Client: My target is the Ner winged helix-turn-helix DNA-binding domain-containing protein from Deltaproteobacteria bacterium RIFOXYD12_FULL_56_24: MDNQKPPQKPAERRAWIKYRLELAGYNFAKLSREHGLYRTAAKIALDKPYPRMERAIAEKIGVPPEVIWPERYQPVKQNSKRRRHKQ

My starting design is a 92-residue minibinder: NEEEEKGPPSPADILLRNEYTLLLKAKGKEIIKRYKIIMKLIRKASLRTLKRAQQFAINKTDKNPPKDPDIIKYSHKIGEALHDLIEEREAQ

Computed backbone of the complex, before any changes:
């Protein structure tokens, strides 16, 4: 499961992120604590938009967050609402 | 998940959001009072309400985390409870 392009199917992507964090010497609890948060905070980013934790995960993995979660960083459509979050 | 988190807030959503906002502004014993109210609400909340509360808490604190040690303590307890309850309800 070590490739340079994160899988986009949800279960595969979660596993890839966990694996890449472990290679960097991290788990979600350690990453959360490093940022002064509760143990499961970083893991929430796997399931829903959480820009701070997305950046923290991306930094450790060495891949931009928009490459890991491209659906969360898409440009706003002409006739749609603004993006849900900014980096 | 994202369609569950869209749409107008329900009465339960509004109540939880108000109580969480009061927690973040609270001082002294008001902090634990708000914490206890929030815990009662989330223990009985639907999965949809739990997920919306989790996102609201993230949105409120992502760029402006609390600095008061007691607010940090109890907001973290709420965050952990929300995560655990969501996992529990999704397993049902």
């Amino acid at each position: 499961m070590d490739n340079q392009k994160p899988p986009q199917k949800p279960a595969e992507r979660r596993a890839w992120i966990k694996y890449r964090l472990e290679l960097a010497g991290y788990n979600f609890a350690k990453l959360s604590r490093e940022h002064g948060l509760y143990r499961t905070a970083a893991k929430i980013a796997l399931d829903k938009p959480y820009p701070r934790m997305e950046r923290a995960i991306a930094e450790k993995i060495g891949v931009p967050p928009e490459v890991i979660w491209p659906e969360r960083y898409q440009p706003v459509k002409q006739n749609s609402k603004r993006r849900r979050h900014k980096q | 998940n994202e369609e569950e988190e869209k749409g107008p807030p329900s009465p339960a959503d509004i109540l939880l959001r108000n109580e969480y906002t009061l927690l973040l502004k609270a001082k002294g014993k008001e902090i634990i009072k708000r914490y206890k109210i929030i815990m009662k609400l989330i223990r009985k909340a639907s999965l949809r309400t739990l997920k919306r509360a989790q996102q609201f808490a993230i949105n409120k604190t992502d760029k402006n985390p609390p600095k008061d040690p007691d607010i940090i303590k109890y907001s973290h307890k709420i965050g952990e409870a929300l995560h655990d309850l969501i996992e529990e309800r999704e397993a049902q």

How does it sit?

Consultant: Its third helix and the following loop lie against target Ile44 and the stretch from Lys48 to Arg52. Its fourth helix meets target Leu37, Tyr38, Thr40 and Lys43. Every structure and binding verdict here is computed rather than measured.

Client: Binder Gln55 hydrogen-bonds to the backbone of target Pro49, and binder His76 rests on target Leu37 and Tyr38. My budget only covers improvements. Does Gln55→His with His76→Arg qualify?

Consultant: It doesn't; predicted binding goes down. No reliable pose emerges, and either swap could be responsible.

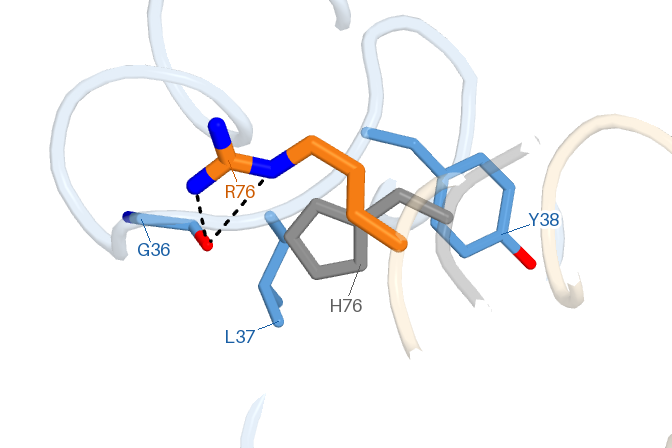
His76→Arg, with the old side chain gray, the new one orange, and target Gly36, Leu37 and Tyr38 blue. In every panel, a dashed line is a polar contact in that particular model; the text follows the consensus of the predictions, so the two can differ.

Client: With His76→Asp alone at that contact, is binding tightened or loosened?

Consultant: Loosened, by the look of the prediction. The pose is uncertain, but a short, charged aspartate probably covers the target's leucine and tyrosine less well than a ring.

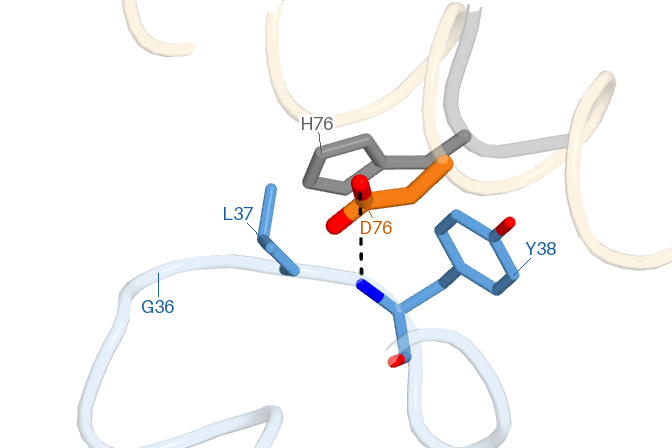
His76→Asp beside target Leu37 and Tyr38.

Client: Binder Gln54 touches target Ile44 and hydrogen-bonds to Lys48, while binder Glu87 forms a salt bridge with target Lys43. Is Gln54→Met with Glu87→Lys worth synthesizing?

Consultant: No, it is predicted to bind worse, with no dependable placement. Methionine may forfeit the hydrogen bond, and lysine may repel target Lys43.

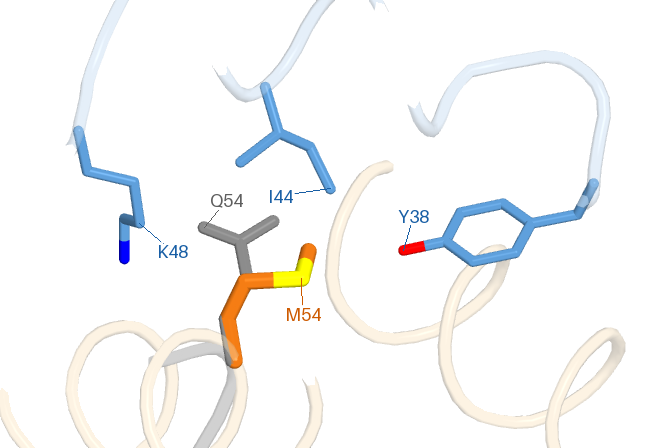
Gln54→Met laid onto the earlier pose, near target Ile44 and Lys48.

Client: Binder His83 sits against target Thr40. Would His83→Tyr hold the target more firmly?

Consultant: Yes, far more firmly in the prediction, making this mutant the current lead. Tyrosine reaches target Thr40, Lys43 and Ile44, so its larger ring probably buries more surface. Binder Asp62 also gains contact with target Pro51, while binder Glu87 loses its salt bridge.

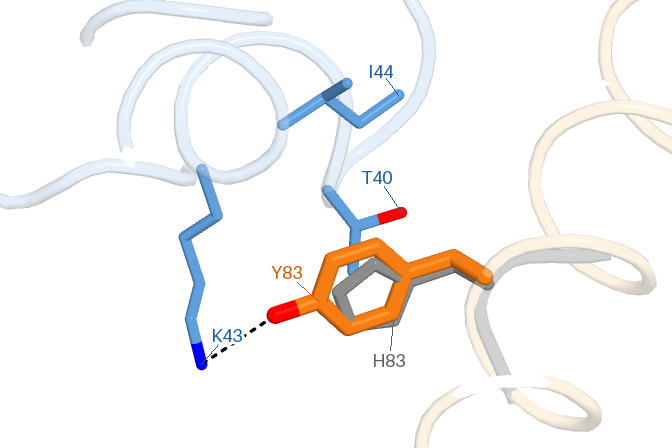
His83→Tyr with target Thr40, Lys43 and Ile44.

Client: Binder Asp62 touches target Tyr50 and Pro51 and hydrogen-bonds to the Arg52 backbone; binder Asn59 has no stable contact. Weaker or stronger with Asn59→Asp and Asp62→Pro?

Consultant: Much weaker, as modelled, with no clear pose. Proline removes the hydrogen-bonding side chain and may distort the loop, though the other swap could contribute.

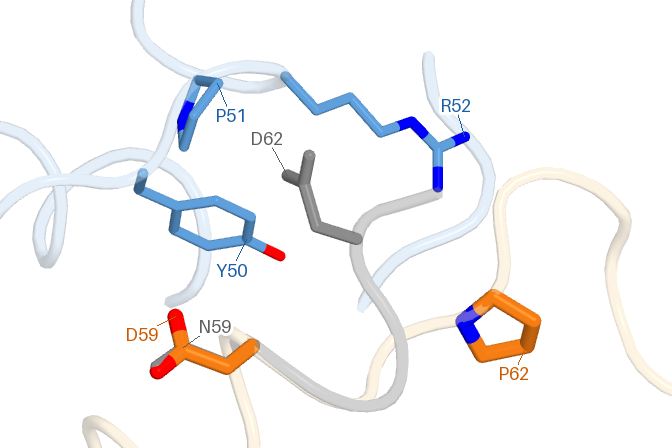
Asp62→Pro and Asn59→Asp laid onto the earlier pose, near target Tyr50, Pro51 and Arg52.

Client: Back to binder Gln54, against target Ile44 and Lys48. Does binding get worse or better with Gln54→Ile?

Consultant: Far worse, the prediction says, and the placement is unresolved. Branched isoleucine probably lacks both glutamine's reach and its hydrogen bond.

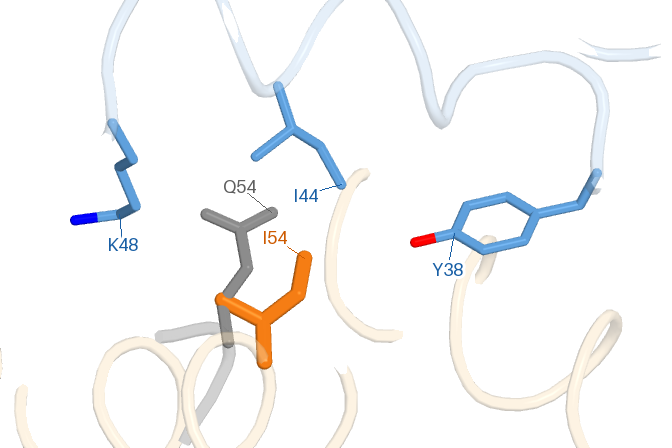
Gln54→Ile near target Tyr38, Ile44 and Lys48.

Client: Binder Lys29 and Asp68 make no lasting target contact. Does Lys29→Pro with Asp68→Asn qualify for my budget?

Consultant: It doesn't; computed binding is flat. Neither replacement engages the target, which likely explains it, and neither is kept here.

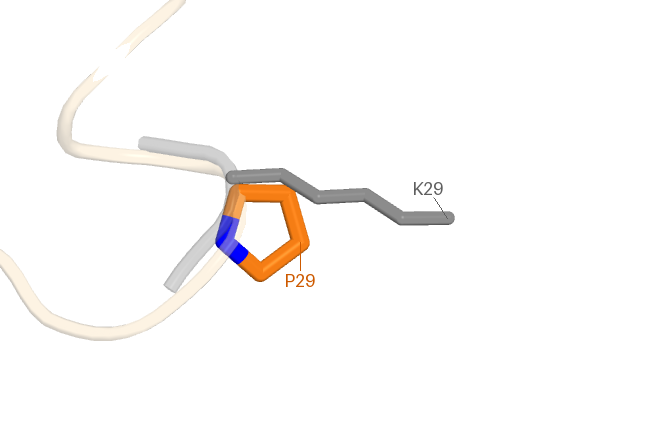
Lys29→Pro, with no target residue close enough to draw.

Client: Binder Gln55 meets target Lys48 and Pro49, and binder Ile58 nestles against target Ile44, Lys48 and Tyr50. Do Gln55→Lys and Ile58→Glu tighten or loosen binding?

Consultant: They loosen it sharply in the prediction, leaving no trustworthy pose. Burying glutamate in a hydrophobic contact could be costly, as could placing lysine beside target Lys48.

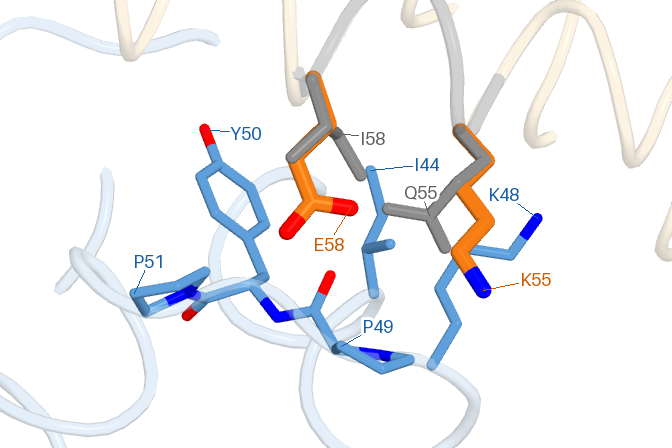
Ile58→Glu and Gln55→Lys laid onto the earlier pose, near target Ile44, Lys48, Pro49 and Tyr50.

Client: Neither Glu2 nor Glu87 of the current lead holds the target steadily. Is Glu2→Met with Glu87→Arg worth making?

Consultant: No, expect much worse binding. With no settled pose, contacts don't explain it, though repulsion from target Lys43 is plausible.

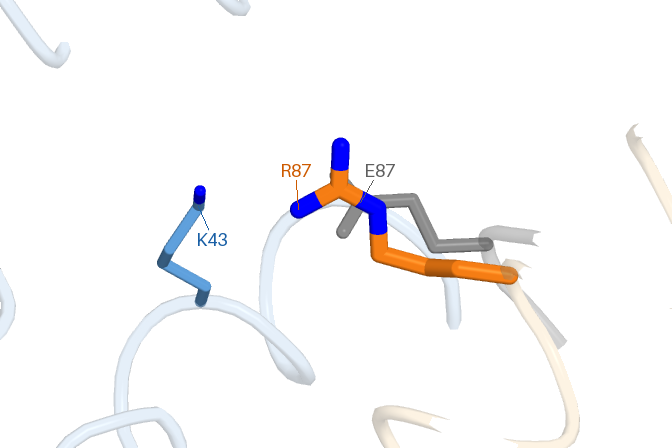
Glu87→Arg near target Lys43.

Client: Binder His76 covers target Leu37 and Tyr38, and binder Gly79 grazes that tyrosine. Would His76→Lys with Gly79→Ser grip more firmly?

Consultant: No, far less firmly as modelled, and without a convincing placement. Losing the histidine ring may again matter, or serine may crowd the tyrosine.

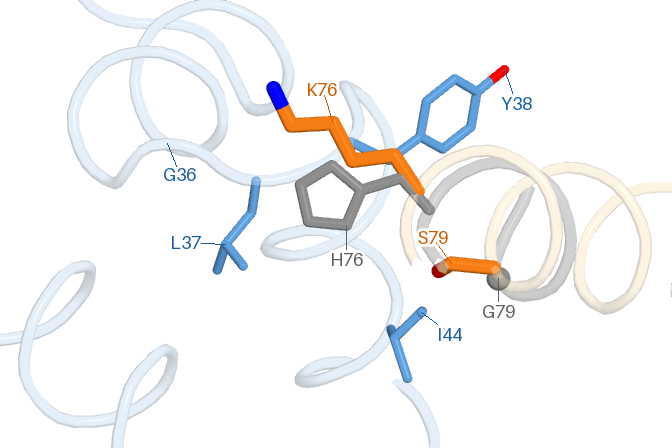
His76→Lys and Gly79→Ser near target Leu37, Tyr38 and Ile44.

Client: Binder Glu3 brushes target Pro49, and binder Asp62 meets target Tyr50 through Arg52. Weaker or stronger with Glu3→Met and Asp62→Arg?

Consultant: Much weaker by prediction, with the pose in doubt. Arginine cannot accept aspartate's hydrogen bond and may repel target Arg52, although its effect isn't isolated.

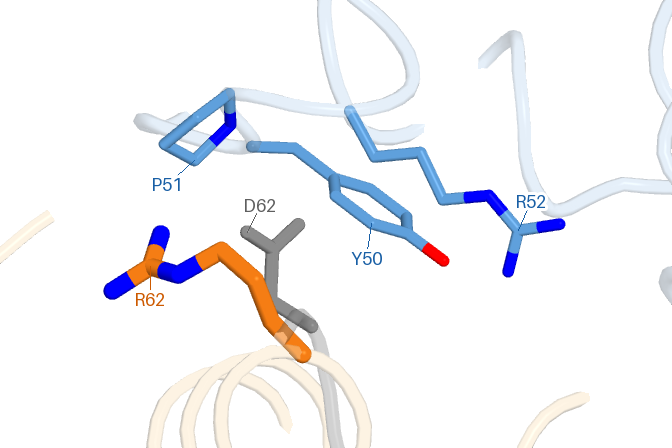
Asp62→Arg laid onto the earlier pose, near target Tyr50, Pro51 and Arg52.

Client: Binder Lys51 hydrogen-bonds through its backbone to target Lys48, while binder Lys29 lies outside the interface. Is binding worse or better with Lys29→Pro and Lys51→Ser?

Consultant: Far better, as computed, and this mutant becomes the current lead. Binder Ser51 bonds to target Lys48 through its side chain, and removing a positive charge may ease repulsion. Serine is the likelier cause, since the proline makes no steady contact and appears in an earlier neutral pair, but neither swap is tested alone.

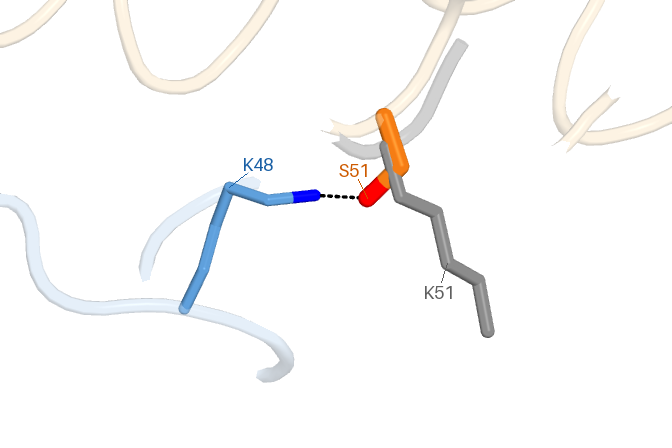
Lys51→Ser beside target Lys48.

Client: Binder Ser51 now holds that bond, and binder Glu4 has no regular target partner. Does Glu4→Arg with Ser51→Thr earn a place in my budget?

Consultant: It doesn't; predicted binding falls steeply. Threonine bonds to target Lys48 only through its own backbone, and binder Gln55 stops leaning on that lysine. The arginine finds no steady partner, so threonine's extra methyl is the likelier problem.

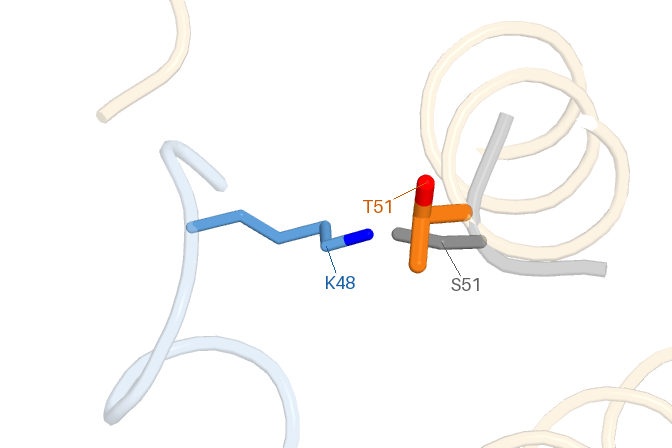
Ser51→Thr beside target Lys48.

Client: In the current lead, Glu3 has no persistent target contact. Does Glu3→Ala tighten or loosen binding?

Consultant: Seemingly neither, in the prediction. Alanine doesn't engage the target either, so the current lead stays.

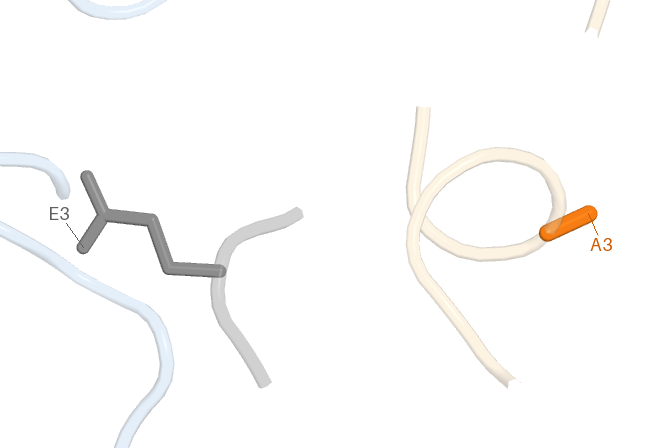
Glu3→Ala, with the old binder laid onto the new pose and no target residue close enough to draw.

Client: Is Glu3→Asp, at the same unengaged position, worth synthesizing?

Consultant: Probably not; modelled binding looks unchanged. Aspartate gains no stable contact, suggesting this position contributes little.

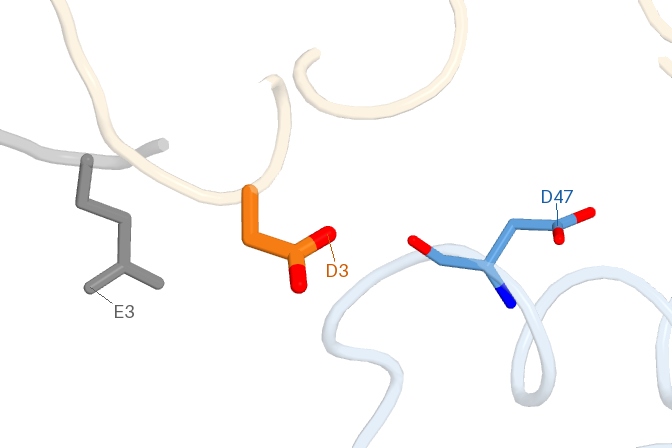
Glu3→Asp near target Asp47, with the old binder laid onto the new pose.

Client: Binder Gln55 lies against target Lys48 and bonds to the Pro49 backbone. Would Gln55→Arg hold on more firmly?

Consultant: No, the predicted hold is far weaker. Arginine only skims both residues. Binder Gln54 and Ile58 lose their packing against target Lys48, and binder Asp62 loses its bond to target Arg52. A long, positive side chain probably unsettles this whole stretch.

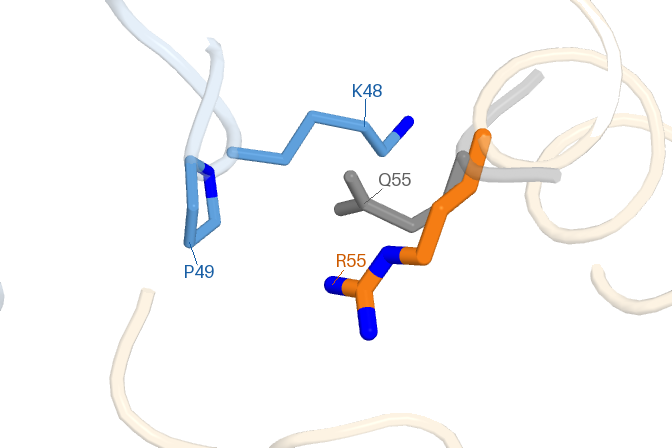
Gln55→Arg near target Lys48 and Pro49.

Client: Binder Glu80 rests on target Tyr38. Weaker or stronger with Glu80→Asp?

Consultant: Neither, as predicted, so it isn't kept. Aspartate touches target Tyr38 and Arg39, and hydrogen-bonds to the Arg39 and Thr40 backbones and the Thr40 side chain. Binder Asp84 gains a salt bridge with target Arg39, while binder Ile58 loses contact with target Lys48. That loss and the cost of stripping water from polar groups may offset the gains.

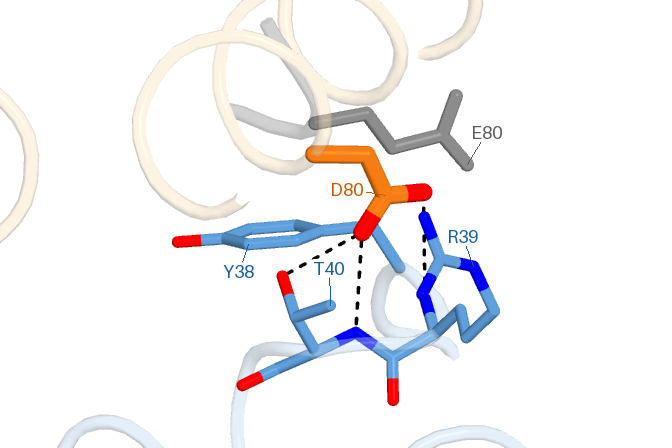
Glu80→Asp with target Tyr38, Arg39 and Thr40.

Client: Which design comes out best?

Consultant: The mutant carrying Lys29→Pro, Lys51→Ser and His83→Tyr, which has a confidently modelled interface and is predicted to bind far better than the start: NEEEEKGPPSPADILLRNEYTLLLKAKGPEIIKRYKIIMKLIRKASLRTLSRAQQFAINKTDKNPPKDPDIIKYSHKIGEALYDLIEEREAQ

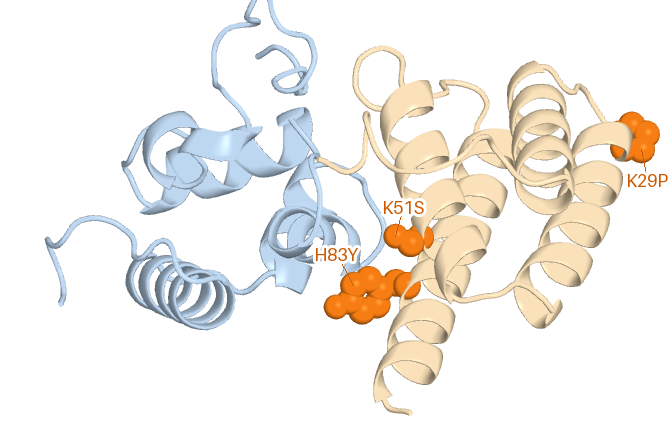
The final complex, with the target pale blue, the binder pale orange and the changed side chains as orange spheres.

Client: What does this target want from a binder?

Consultant: The predictions favor tyrosine at binder position 83, spanning target Thr40, Lys43 and Ile44. Around target Lys48 and Pro49, they favor neutral hydrogen-bonding side chains: the binder's small Ser51 and longer Gln54 and Gln55. They also support keeping the binder's hydrophobic Ile58 against target Tyr50, its Asp62 at the target Arg52 backbone, and its His76 ring on target Leu37 and Tyr38. Either acid serves at binder position 80.

They disfavor positive charge at binder position 55, isoleucine at 54 and aspartate at 76. Paired swaps argue less directly against threonine at 51, glutamate at 58, proline at 62, and positive charge at 62, 76 or 87.